# A nanobody against the cobalamin biosynthesis protein CbiX

The target is CbiX from Eubacteriales: MKAILIIAHGSKVKETDLIMESYMNALKQRHPEVKFEKCYLQLMAPLLLDAVEKLYNEGVREIKAFPFFLFNGNHIKEDIPAELDSLKERFTDLKIEFLENIGFDEKLVDVICERVGL

The starting nanobody, numbered sequentially along its chain, is: QVQLQESGGGLVQPGGSLRLSCAASGLTFDLYVMSWYRQAPGKERELVATTFSDGSNTQYADSVKGRFTISRDNAKNTVSLQMNSLKPEDTAVYYCNLLALVGTRVEEYWGQGTQVTVSS

Folding the sequences together gives this model.
């Protein structure tokens, strides 16, 4: 069984989870055959470890992990890979592919132009 | 449009229990986060508990963890706060709060508040 795991930073600001759930619902609507899960690095549930454990207990053995970040911080770039490596050691039959973050994308330029009235 | 109405406040002795309820009406969206806040006289409003959109994810302030339980009924658009083992420090006006994404904007709605008084 395969799943896509969307990883966000987390925050004390409640609207973070509202925004994330809106993205998750849109993804599930577009691809109802795909198992999507969200998680946070800190401050909000589910945390990365808890989300992976839940997926594993549901029978998932292949995860594509997508970091929902515009930029790579040195802290985040190191912490996420370290946690994923620890999870692979804990769940030895689990494959985790860590995908590239958002970075630059022409679609984001379109969003900026729309927001600024161009 | 969106209206929030709290109920269930009152006077209770230390160690007692109360159950607050908040009914939401006029909702035009399916995803929303509901919370309880409280404000004691002379203090800043503080977050007490949050229930996220499907009700399975909840968060609590450290001062109420283990004593208060937030729950929601999405069919009735109602959130409740079960408050057990009440202390004088829990005395405050309790406010219902709702957050929703409307288009691209986060909209925030507040109830008018219900008084909880914990006193001998």
């Amino acid at each position: 069984m395969k799943a896509i795991l969307i990883i966000a930073h987390g925050s004390k600001v409640k609207e973070t989870d509202l925004i994330m759930e809106s993205y998750m619902n849109a993804l599930k609507q577009r691809h109802p055959e795909v198992k999507f899960e969200k998680c946070y690095l800190q401050l909000m549930a589910p945390l990365l470890l808890d989300a992976v454990e839940k997926l594993y207990n549901e029978g998932v053995r292949e995860i594509k992990a997508f970091p929902f970040f515009l930029f790579n911080g040195n802290h985040i770039k190191e912490d996420i890979p370290a946690e994923l490596d620890s999870l692979k050691e804990r769940f030895t039959d689990l494959k985790i592919e860590f995908l590239e973050n958002i970075g630059f994308d022409e679609k984001l330029v379109d969003v900026i132009c729309e927001r600024v009235g161009l | 449009q969106v209206q929030l109405q709290e109920s269930g406040g009152g006077l209770v002795q230390p160690g007692g229990s109360l159950r607050l309820s908040c009914a939401a009406s006029g909702l035009t969206f399916d995803l929303y986060v509901m919370s309880w806040y409280r404000q004691a006289p002379g203090k800043e409003r503080e977050l007490v508990a949050t229930t996220f959109s499907d009700g399975s994810n909840t968060q609590y302030a450290d001062s109420v963890k283990g004593r208060f339980t937030i729950s929601r009924d999405n069919a009735k658009n109602t959130v409740s706060l079960q408050m057990n083992s009440l202390k004088p420090e829990d005395t405050a006006v309790y406010y219902c709060n709702l957050l929703a994404l409307v288009g691209t904007r986060v909209e925030e709605y507040w109830g008018q508040g219900t008084q909880v008084t914990v006193s001998s």

All structures and outcomes here are computed predictions, with no experiment behind them.

## CDR1, CDR2 and the helix around L18

The first variant combines L31K and T50E. In the starting design, our initial reference, binder L31 rests on target L18, E21 and S22, and T50 on target K14. The predicted effect is negative, and no reliable pose emerges. Either new charge could be responsible.

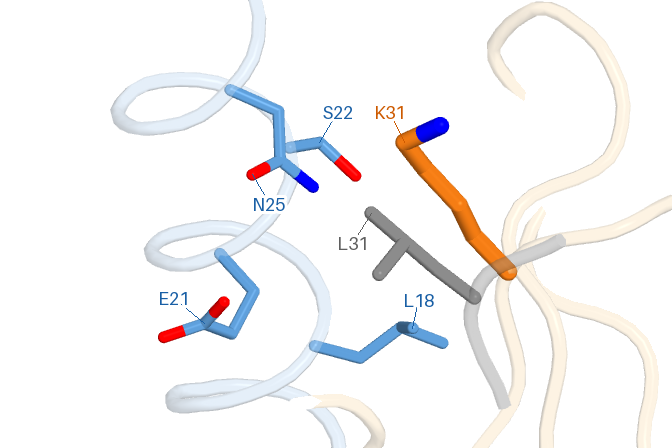
L31K is shown near target L18, E21, S22 and N25, with the old side chain gray, the new one orange and target residues blue. The close-ups each come from a single predicted structure, whose polar contacts are dashed; the text goes by what most predictions agree on, which may be fewer bonds.

Next come S53V and T104Y. Binder S53 only grazes target E21, while T104 in CDR3 lies against target R115. This variant outperforms in silico and becomes the reference. V53 packs against target L18 and E21 and hydrogen-bonds to D17 through its backbone, while Y104 stays on R115. Both larger side chains probably cover more of the target.

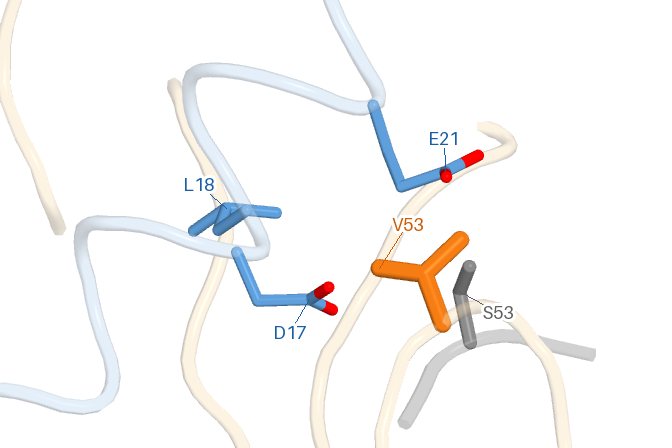
S53V sits beside target D17, L18 and E21.

L31A and Y104S shorten the side chains that now meet target S22 and N25, and R115, respectively. The pair is predicted to be harmful. Both new residues merely brush the target, and V53 loses target L18. Binder N57 gains target A45, apparently too little to compensate.

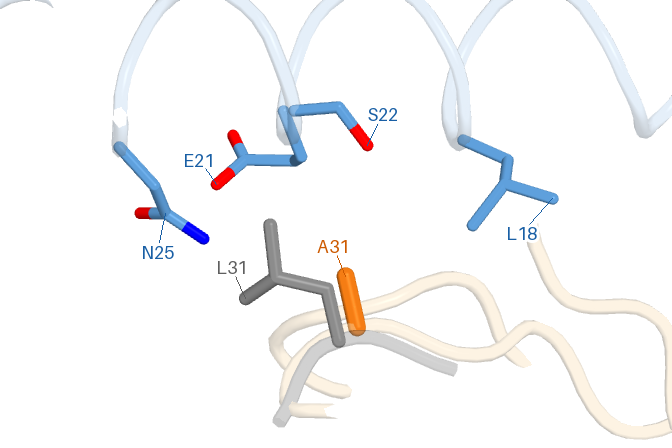
L31A is drawn with target L18, E21, S22 and N25.

S35D and L99F alter a hydrogen-bond partner of target K14 and a leucine lying against K14 and E15. The predicted effect is strongly negative, with no dependable pose. An acid near a lysine seems attractive, but aspartate may be costly to bury, or the phenyl ring may crowd the site.

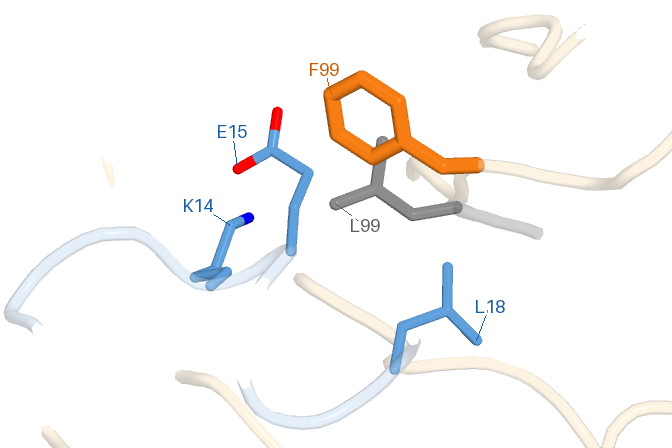
L99F, laid onto the reference pose, appears with target K14, E15 and L18.

F52D replaces the ring covering target K14 and D17, and Y104F removes the hydroxyl from the ring on R115. The variant underperforms badly in silico and finds no convincing pose. I suspect F52D, which trades packing for a like charge near target D17, though the swaps are not separated.

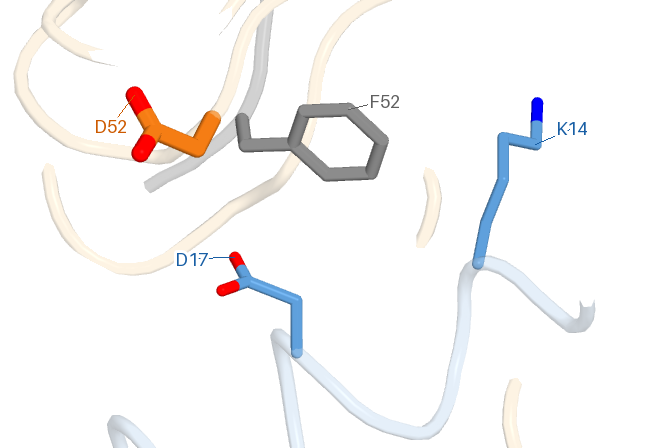
F52D, laid onto the reference pose, appears with target K14 and D17.

V33S and Y104I change the binder's contacts with target L18 and R115. Together they are predicted to be very harmful, and the pose is uncertain. Serine offers leucine little nonpolar surface, and isoleucine lacks a flat face for arginine, so either could matter.

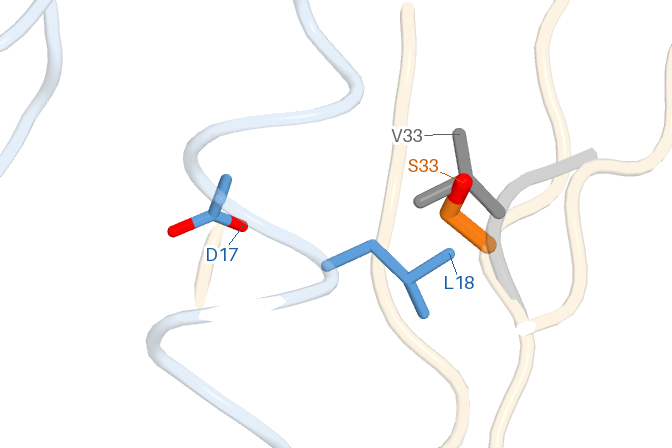
V33S is shown beside target D17 and L18.

In V53H with Y104E, the valine nestled among target D17, L18 and E21 goes, as does the tyrosine on R115. The predicted effect is negative. No trustworthy pose shows whether glutamate reaches the arginine, and histidine may be too bulky or polar for the valine's place.

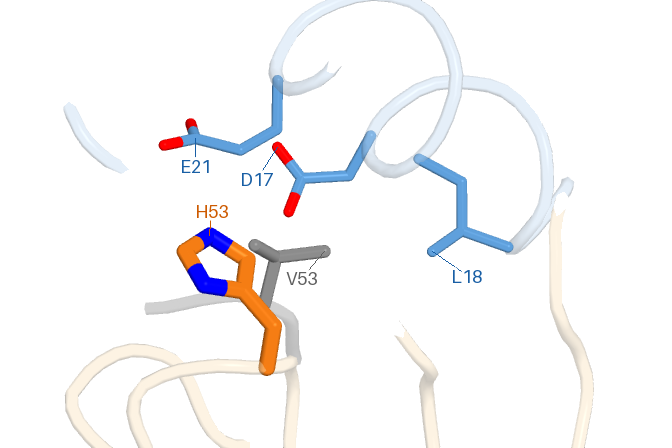
V53H is drawn with target D17, L18 and E21.

## The site around K14 and E15

The reference, still carrying just S53V and T104Y, now receives N97E and E108Y in CDR3. N97 hardly reaches target K14, and E108 has no consistent partner. This variant outperforms in silico, so both swaps stay. E97 forms a salt bridge with K14, although binder S35 loses its hydrogen bond there, and Y108 packs against and hydrogen-bonds to target E15. Moving an acid toward the lysine and away from the glutamate plausibly suits both.

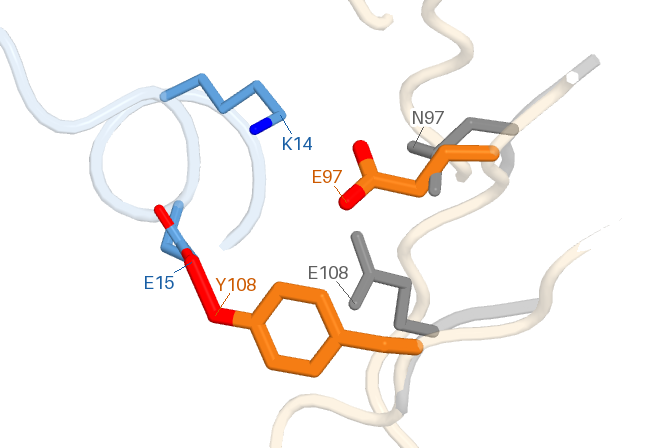
N97E and E108Y face target K14 and E15.

T50E returns, this time with V106Y. T50 now skims target K14, while V106 touches target E15 and L18. The pair is predicted to be harmless but no help, and the reference stands. E50 makes a salt bridge with K14 and binder Q59 picks up target K12, but positions 33 and 106 lose L18, and Y108 no longer packs on E15. Gains and losses seem to cancel.

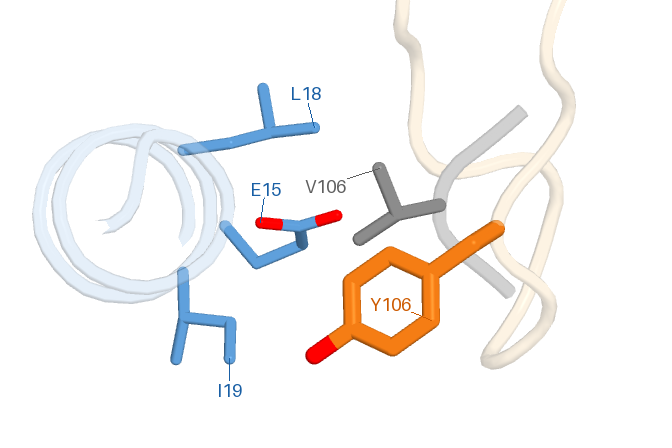
V106Y appears with target E15, L18 and I19.

V33L enlarges a side chain resting on target L18, while G55P changes a CDR2 residue with no lasting target contact. The predicted effect is positive, and this becomes the reference. L33 spans target L18 and K14, probably filling the space better. P55 also stays off the target but might stiffen the loop, so the credit cannot be assigned.

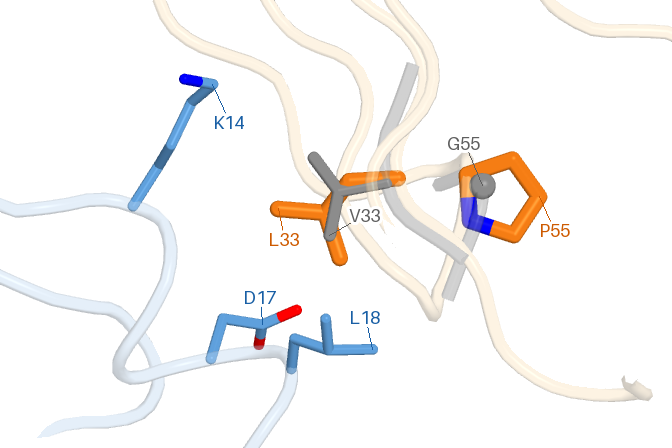
V33L and G55P are shown with target K14, D17 and L18.

## The edges at N25 and R115

L31K is now paired with Y104N, replacing the leucine on target S22 and N25 and the tyrosine on R115. The variant underperforms by a wide margin in silico. K31 keeps only N25, while N104 still touches R115, and binder F52 and Q59 gain target M44 and L43. These contacts hardly explain so large a drop, though less nonpolar surface may contribute.

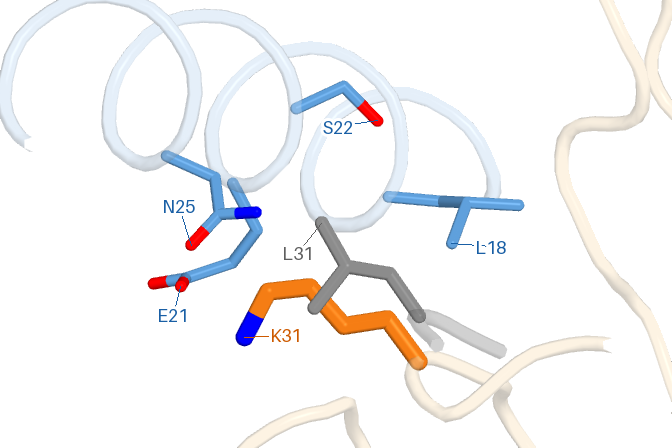
L31K is drawn near target L18, E21, S22 and N25.

L31A and Y104S are tried on this newer reference, where the old residues again touch target S22, N25 and R115. The predicted effect is negative. Both short side chains make only glancing contact, and F52 reaching target M44 does not rescue them. At least one of these edges seems to need bulk.

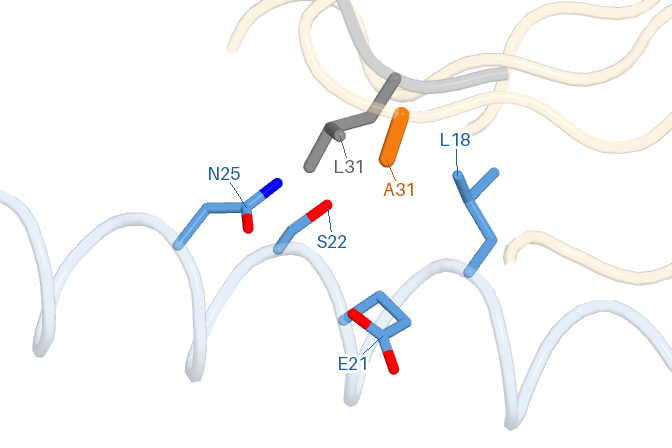
L31A sits near target L18, E21, S22 and N25.

Another variant joins Y104S to Y108W, changing the tyrosine on target R115 and the one that packs against and hydrogen-bonds to E15. It underperforms in silico. S104 scarcely meets R115, and W108 keeps the packing without the hydrogen bond. Either loss could account for it.

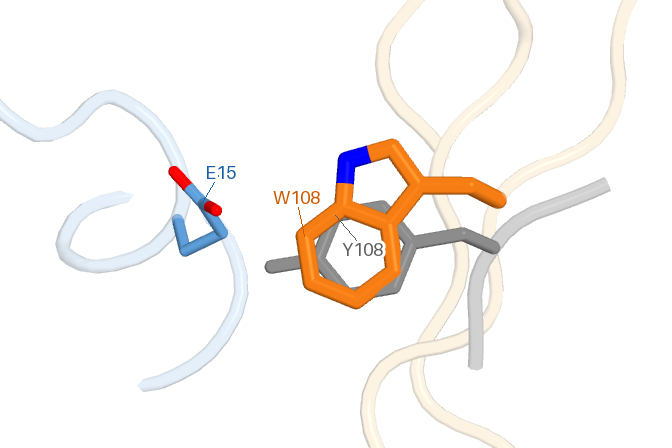
Y108W is shown against target E15.

## CDR3 over K14 and E15

Y108W is then combined with L99S, which replaces the leucine lying on target K14 and E15. This pair is predicted to be helpful and is carried forward. S99 hydrogen-bonds to K14 and still touches E15, and W108 now both packs against and hydrogen-bonds to E15. Binder L31 gains target E21 and L33 gains E15, while Y37 exchanges its hydrogen bond to K14 for packing. A small polar residue likely suits this charged spot, and the previous result now points more toward Y104S than the tryptophan.

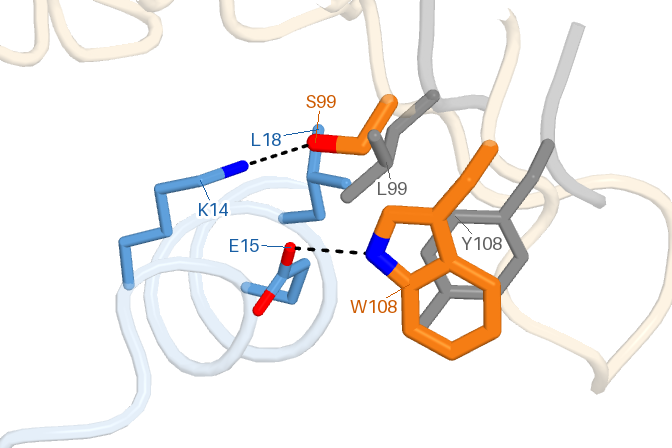
L99S and Y108W appear with target K14, E15 and L18.

S35V and S99G remove two hydroxyls, the first barely in reach of target K14, the second hydrogen-bonded to it from a residue that also touches E15. The predicted effect is sharply negative. V35 packs on K14, but G99 only grazes target L18, and the recent contacts of L31 and L33 disappear. The lysine probably misses a polar partner, and glycine may loosen the loop.

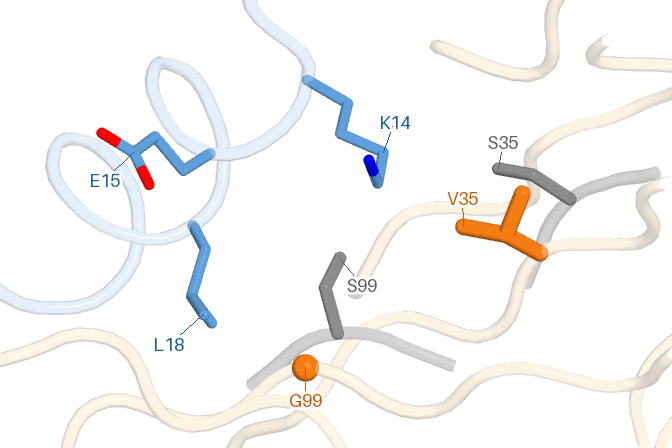
S99G and S35V are drawn with target K14, E15 and L18.

## CDR2 between D17 and the M44 loop

V53Q and N57F replace the valine against target D17, L18 and E21 and an asparagine just brushing target A45. The variant underperforms in silico. F57 gains packing on target A45 and P46, but Q53 retains only E21, and binder L33 and S99 slip off E15. The extra loop contact apparently cannot repay what is lost on the helix.

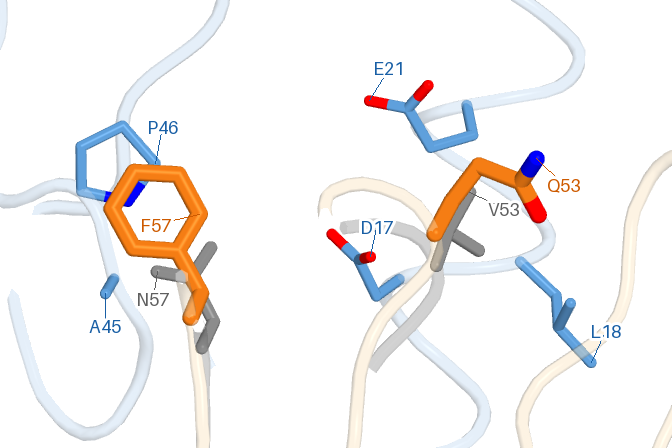
V53Q and N57F are shown with target D17, L18, E21, A45 and P46.

F52W enlarges the ring on target K14, D17 and M44, while V53T adds polarity beside D17, L18 and E21. These swaps are predicted to be harmful. T53 keeps the valine's contacts and adds a hydrogen bond to D17, but W52 leaves K14 and reaches A45. Binder Q59 and S99 lose target L43 and E15, respectively, suggesting a slightly displaced fit.

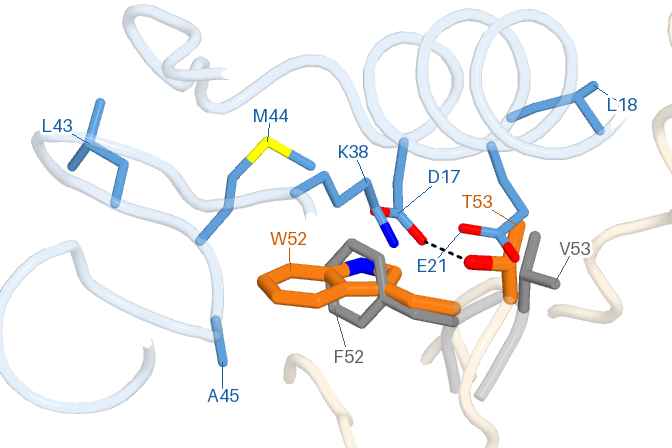
V53T and F52W appear with target D17, L18, E21, K38, L43, M44 and A45.

## What the target wants

The best design carries V33L, S53V, G55P, N97E, L99S, T104Y and E108W. It far outperforms the start in silico, with a confidently predicted interface.

Its sequence is: QVQLQESGGGLVQPGGSLRLSCAASGLTFDLYLMSWYRQAPGKERELVATTFVDPSNTQYADSVKGRFTISRDNAKNTVSLQMNSLKPEDTAVYYCELSALVGYRVEWYWGQGTQVTVSS

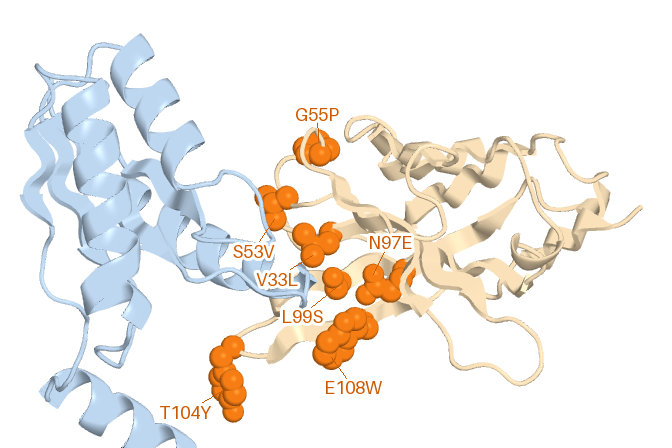
The final complex shows the target in pale blue and the binder in pale orange, with side chains changed from the start as orange spheres.

The predictions favor surrounding target K14 with an acid at binder position 97, a small hydrogen-bonding residue at 99, and packing from L33, Y37, L47, T50 and F52. Target E15 suits an aromatic hydrogen-bond donor at 108, flanked by V106, although binder E97 remains close to its like charge.

Along the helix, the predictions favor aliphatic side chains: L33 and V53 on target L18, L31 on E21 and S22, and L101 on I19. Tyrosine at 104 covers target R115, while F52 and Q59 hold the loop at M44 and L43.

They argue against lysine or alanine at 31, serine at 33, polar residues at 53, glycine or phenylalanine at 99, and replacing S35, F52 or Y104. Because every swap came with a partner, these are leads about individual positions. Extra salt bridges or loop contacts bring no predicted gain when packing on the helix is lost.